User: A phenylalanine on a helix lies in the site this nanobody is designed to cover on S-adenosylmethionine decarboxylase proenzyme.

The target sequence is MQAKIWNHSEWIKETQSKKLRQFFDEVLDKCGFHILDVTEHHFKPQGYTCLYLLSESHFAIHTFPEYGKSYIELSSCNMEYYKRFIELIKDL

The starting nanobody is QLQLVESGGGLVQAGGSLRLSCTASGSGYAMGWFRQGPGKEREFVAVIRTIGGRTYYVDSVKGRFTISRDNAKNTLYLQMNSLKSEDTAVYYCAALRLTADGEDYWGKGTRVTVSS

Here is the predicted structure of the unmutated complex.
């Protein structure tokens, strides 16, 4: 039996950690993901990393305020929730 | 192609009110209002998130301006109260993209002139 993992990553314009958390907490919930734990780190002099542990998945945010953008990635074994995530954000 | 059409601009006396409208053929990560005063760069005024509906304002308009959205009509509003001469500008509706590769969409603008 082979594991199936769906991966998505992209650069986005938002860099403020509070705005990112408020937005993606809601997006992940709407997709059906259950957030089990969140680990965050604020770097000096700037930058932020956030790792979400989800029941069958993980989601990561890496901010680069000096370049005005952030990198997100979703890795999920749940095709249904993954597809909902893609559909929810694809035209944003 | 997302299309944005503003309306509601005009001449108003200081202390007065106007409501701007923007009809949109779609939405982005956030919908917002920007303005460009005479001889100035375009500046942020207000934005509303498409998911969750959270709003953000530039400090100079807090308490005076209210952004809102009617999802059924795909219409964005800016209620402008207690207008000041420094609010004189062309006001632009925008659909802001989440993706770094995407171009934001802009309307043609509606002029607001505040006189004493």
């Amino acid at each position: 039996m082979q594991a199936k993992i769906w991966n998505h990553s992209e650069w986005i314009k938002e860099t403020q950690s509070k705005k990112l958390r408020q937005f993606f907490d809601e997006v992940l919930d709407k997709c059906g993901f259950h957030i089990l734990d969140v680990t965050e780190h604020h770097f000096k002099p700037q930058g932020y990393t956030c790792l979400y542990l989800l029941s069958e998945s993980h989601f990561a945010i890496h901010t680069f305020p000096e370049y005005g953008k952030s990198y997100i990635e979703l890795s999920s074994c749940n095709m249904e929730y993954y597809k909902r995530f893609i559909e929810l954000i694809k035209d944003l | 192609q997302l299309q944005l059409v503003e309306s509601g601009g005009g001449l108003v006396q200081a202390g007065g009110s106007l409501r701007l409208s923007c009809t949109a053929s779609g939405s982005g990560y956030a919908m917002g209002w920007f303005r460009q005063g005479p001889g100035k760069e375009r500046e942020f005024v207000a934005v509303i998130r498409t998911i969750g509906g959270r709003t953000y304002y530039v400090d100079s308009v807090k308490g005076r301006f209210t952004i809102s959205r009617d999802n059924a009509k795909n219409t964005l509003y800016l209620q402008m109260n207690s207008l000041k001469s420094e609010d004189t500008a062309v006001y632009y509706c925008a659909a802001l993209r989440l993706t770094a590769d995407g171009e934001d969409y802009w309307g043609k603008g509606t002029r607001v002139t505040v006189s004493s």

How do they meet?

Reply: That residue is the target's Phe23, numbering sequentially along each chain, and the binder's Tyr29, Arg49, Ile51 and Leu98 gather around it. A binder loop also runs along the target from Glu10 to Lys13. None of these binders has been made or assayed, so structures and outcomes alike are predictions. Each variant is compared with the parent, the best design so far.

User: Say whether G52R raises binding.

Reply: It doesn't; predicted binding falls sharply. The binder's Gly52 only grazes the target's Glu26, and arginine leaves no reliable model of the complex. The position may need glycine's small size or flexibility.

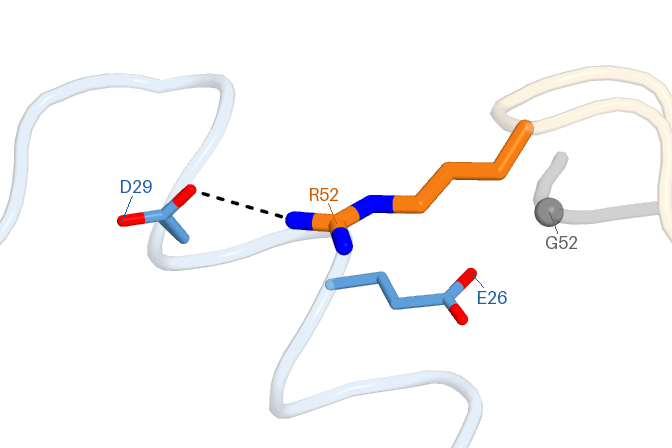
G52R near target Glu26 and Asp29, with the old residue gray, the new one orange and target residues blue. In every panel, a dashed line is a polar contact in that particular model; only those that persist from model to model count as bonds in the text.

User: Does R54T improve binding to the target?

Reply: No, it's predicted to be roughly neutral. The binder's Arg54 rests against the target's Gln22, which the shorter threonine hardly reaches, so that packing seems to contribute little.

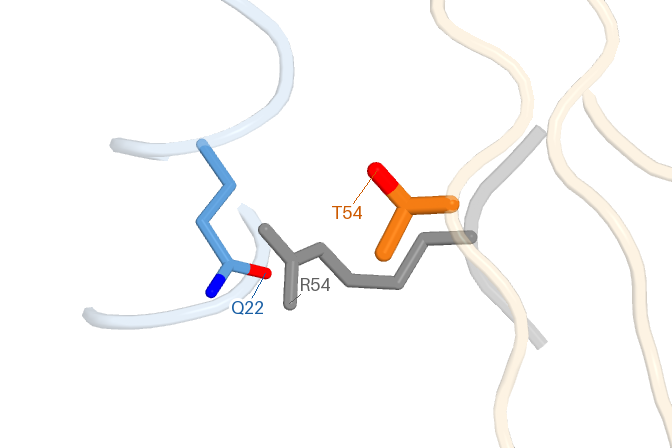
R54T beside target Gln22.

User: Can L98V be regarded as beneficial?

Reply: No, it is predicted to be very detrimental. The binder's Leu98 nestles among target Ile12, Phe23 and Leu92, with backbone hydrogen bonds to Lys13 and Leu92. Valine gives no dependable binding mode, perhaps because it is too short to fill this hydrophobic patch.

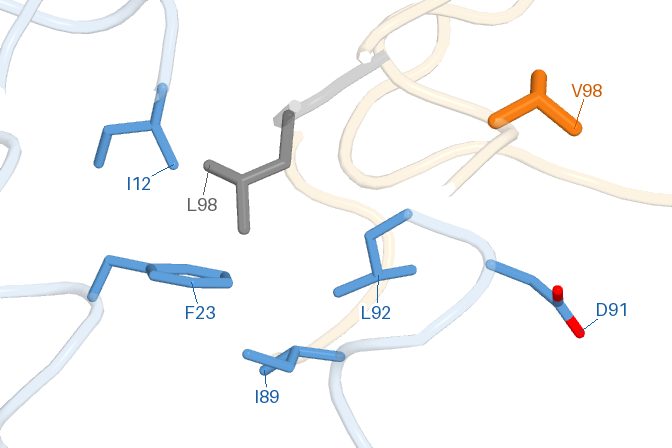
L98V laid onto the parent's pose, with target Ile12, Phe23, Ile89 and Leu92.

User: Say whether Y29F raises binding.

Reply: It doesn't; computed binding is far lower. The binder's Tyr29 leans on the target's Phe23, and without its hydroxyl the nanobody cannot be placed with confidence. Phenylalanine keeps the ring, so this contact doesn't explain the loss.

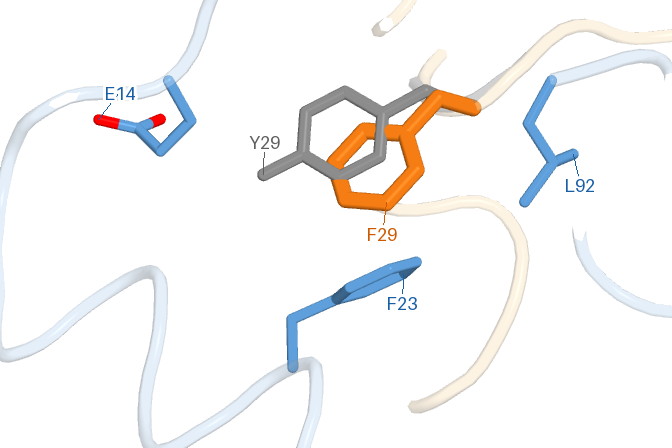
Y29F laid onto the parent's pose, with target Glu14, Phe23 and Leu92.

User: Does G102D improve binding?

Reply: Yes, in the prediction, and this variant becomes the parent. The binder's Asp102 keeps glycine's backbone hydrogen bond to the target's Lys13. Elsewhere, binder Tyr29 gains packing and a hydrogen bond with target Glu14, binder Thr50 meets target Leu92, and binder Arg97 loses its bond to the Leu92 backbone. The benefit may be indirect, with aspartate restraining a flexible loop.

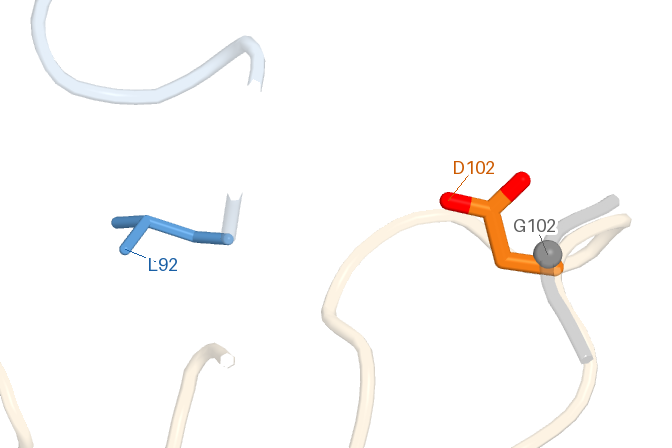
G102D, shown with target Leu92.

User: Can R97E be considered helpful for engaging the target?

Reply: No, it is expected to do great harm. In this parent, the binder's Arg97 hydrogen-bonds to the backbone of target Asp91 and lies against Leu92. Glutamate yields no trustworthy complex, plausibly because it cannot donate that bond and brings negative charge near an aspartate.

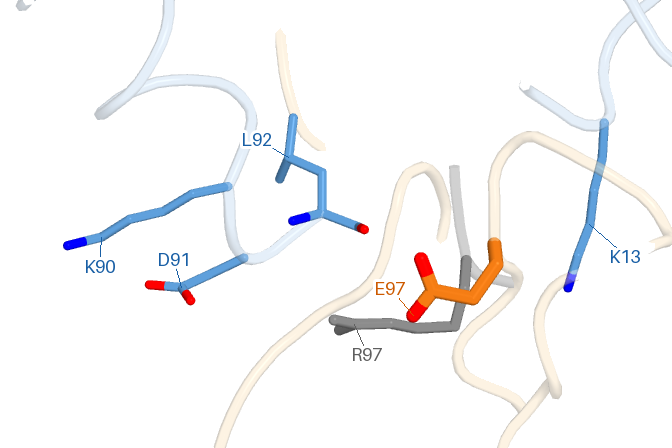
R97E overlaid on the parent's pose, with target Asp91 and Leu92.

User: Say whether L98Y raises binding.

Reply: It doesn't; it greatly lowers modelled binding. The binder's leucine fits among target Ile12, Phe23, Ile89 and Leu92, whereas the tyrosine variant finds no convincing placement. A rigid ring with a polar tip probably suits that space poorly.

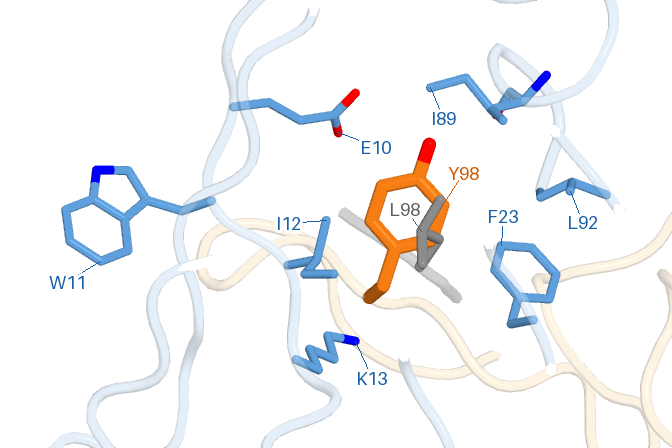
L98Y overlaid on the parent's pose, with target Ile12, Phe23, Ile89 and Leu92.

User: Does R97Q improve binding?

Reply: No, it makes predicted binding much worse. No reliable arrangement replaces arginine's contacts with target Asp91 and Leu92. Glutamine is neutral, so repulsion alone cannot explain both replacements here; arginine's reach or positive charge probably matters.

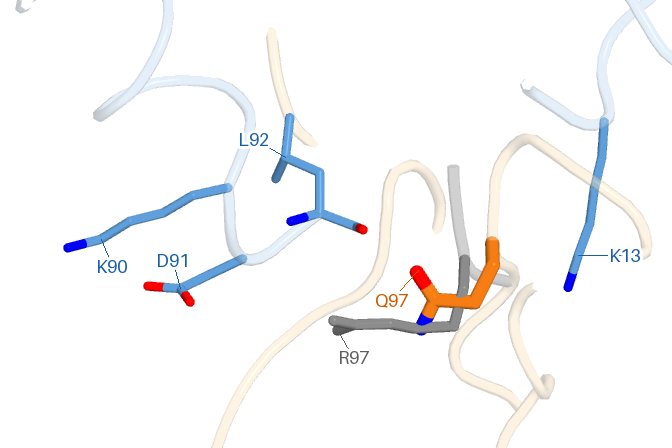
R97Q overlaid on the parent's pose, with target Asp91 and Leu92.

User: Can G28L be regarded as beneficial?

Reply: No, it is computed to be highly detrimental. The binder's Gly28 just brushes target Asp91 and Leu92, and with leucine the docking becomes uncertain. A bulky side chain may crowd this end of the target chain.

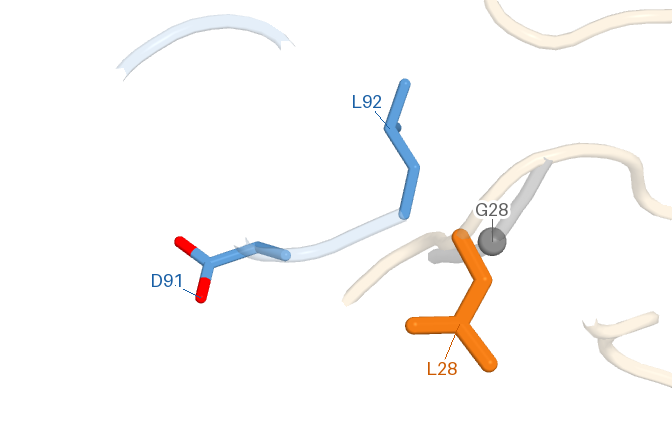
G28L laid onto the parent's pose, with target Asp91 and Leu92.

User: Say whether R49E raises binding.

Reply: It doesn't; expected binding drops steeply. The binder's Arg49 hydrogen-bonds to the backbone of target Lys19, while glutamate gives no credible complex. A carboxylate may be costly to bury beside the target's Phe23.

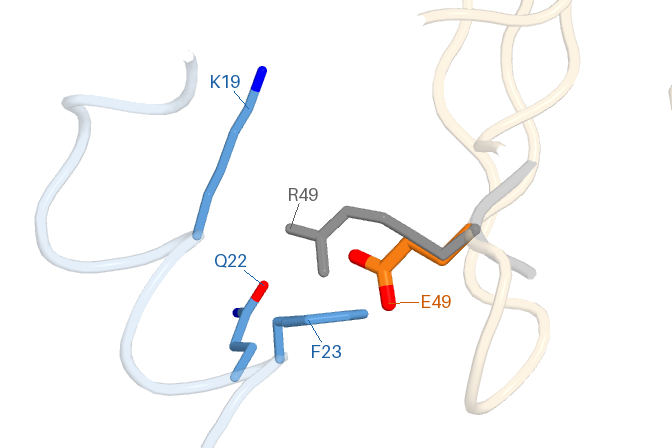
R49E laid onto the parent's pose, with target Lys19, Gln22 and Phe23.

User: Does L98F improve binding?

Reply: No, predicted binding is far worse. Leucine's fit against target Ile12, Phe23, Ile89 and Leu92 gives way to an unreliable model. With valine, tyrosine and phenylalanine all faring badly, the patch appears to need leucine's shape as well as its hydrophobicity.

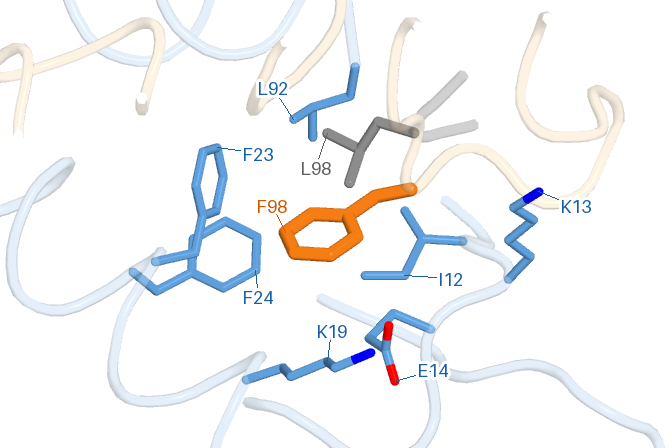
L98F among target Ile12, Phe23 and Leu92.

User: Can T99R be counted as beneficial?

Reply: Yes, the predicted benefit is large, and it joins G102D in the parent. The binder's Thr99 hydrogen-bonds to Glu10 on a target strand; arginine both packs against that glutamate and forms a salt bridge with it. The charge pairing likely explains the gain, which comes even though binder Leu98 loses its packing with target Phe23.

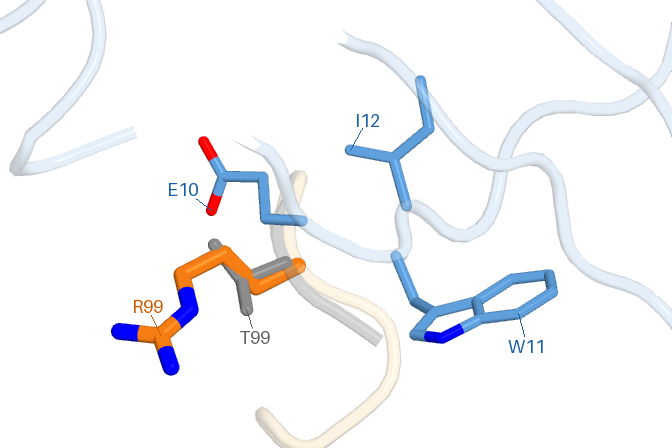
T99R beside target Glu10, Trp11 and Ile12.

User: Say whether D104G raises binding.

Reply: It doesn't; it lowers computed binding. The binder's Asp104 forms a salt bridge with the target's Lys13, which glycine scarcely contacts. Losing that charge pair is the likely cost.

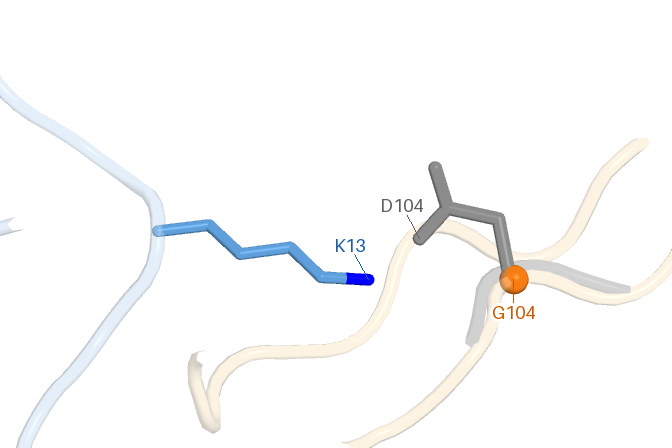
D104G beside target Lys13.

User: Does S27K improve binding?

Reply: No, it's about neutral in the prediction, so the parent stays. The binder's Ser27 skims target Asp91 and Leu92. Lysine settles against Leu92 but forms no salt bridge with Asp91, and the added packing apparently brings little.

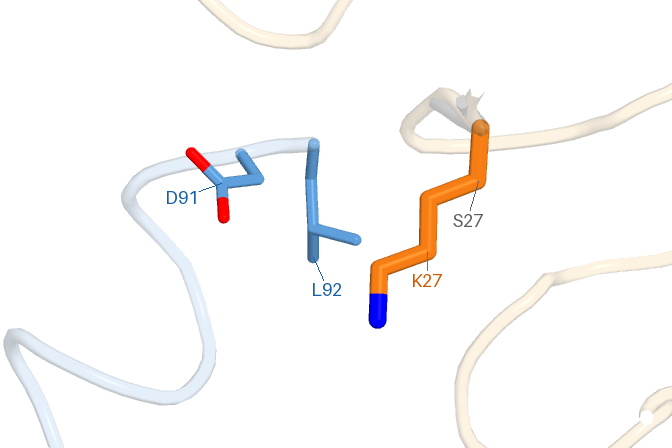
S27K near target Asp91 and Leu92.

User: Can I51F be regarded as helpful?

Reply: No, it is modelled as detrimental. The binder's Ile51 sits against the target's helical residues Phe23, Glu26, Val27, Lys30 and Leu88, plus Leu92. Phenylalanine meets the same residues, so the contacts alone don't explain the decline, though a flat ring may fit less snugly.

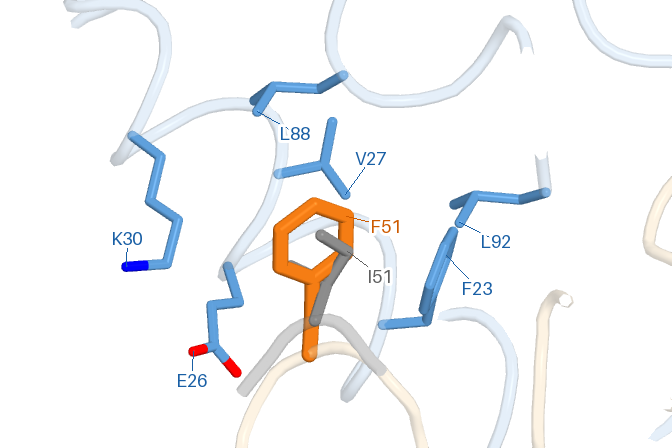
I51F among target Phe23, Glu26, Val27, Lys30, Leu88 and Leu92.

User: Say whether R49L raises binding.

Reply: It does in the prediction, and the parent takes on this replacement too. The binder's Arg49 bonds to the backbone of target Lys19 and, in this parent, touches Phe23; leucine keeps only the Phe23 contact. Binder Thr50 and Ala100 also lose their packing with target Leu92 and Lys69, respectively. Since leucine outdoes both arginine and glutamate, the aromatic ring seems to prefer an uncharged, hydrophobic neighbor.

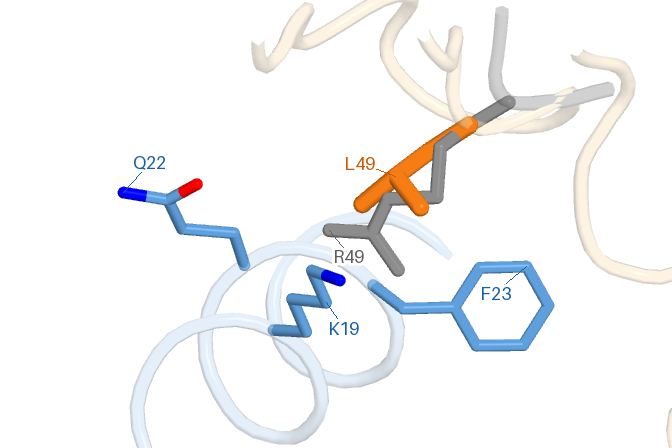
R49L beside target Lys19, Gln22 and Phe23.

User: Does G28S improve binding?

Reply: No, expected binding is roughly flat, and glycine stays. The binder's Gly28 lightly touches target Leu92, and serine grazes Asp91 as well. Binder Arg97 shifts its hydrogen bond from the backbone of Asp91 to that of Leu92. There seems to be room for a small side chain, though not for leucine.

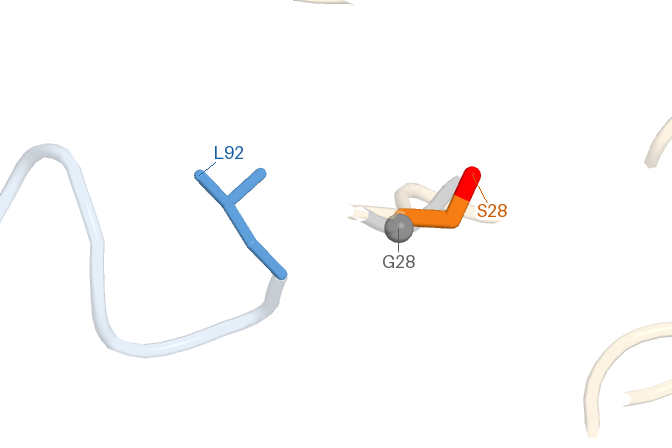
G28S near target Leu92.

User: Which design comes out best?

Reply: The one carrying G102D, T99R and R49L. It is predicted to bind far better than the start, with a confidently modelled interface.

Its sequence is QLQLVESGGGLVQAGGSLRLSCTASGSGYAMGWFRQGPGKEREFVAVILTIGGRTYYVDSVKGRFTISRDNAKNTLYLQMNSLKSEDTAVYYCAALRLRADDEDYWGKGTRVTVSS

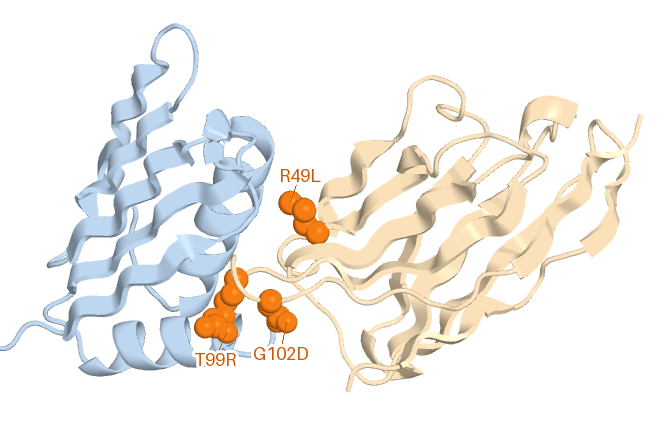
The final complex, with the target pale blue, the binder pale orange and the side chains changed by R49L, T99R and G102D as orange spheres.

User: What does this target want from a binder?

Reply: The predictions favor aliphatic side chains at the hydrophobic center: binder Leu49 against target Phe23, Ile51 across the target's helices, and Leu98 against target Ile12, Ile89 and Leu92. Around these they favor complementary charges, with binder Arg99 facing target Glu10 and binder Asp104 facing target Lys13. They also prefer the binder's Tyr29 beside target Glu14 and Phe23, its Arg97 reaching the target backbone at Asp91, and its Asp102 over glycine.

Binder positions 27 and 54 tolerate the replacements tried. On the binder, the predictions argue against bulk at 28 or 52, aromatic rings at 51 or 98, valine at 98 and charge at 49, especially negative charge. They likewise disfavor giving up Arg97, the Tyr29 hydroxyl or the Asp104 salt bridge.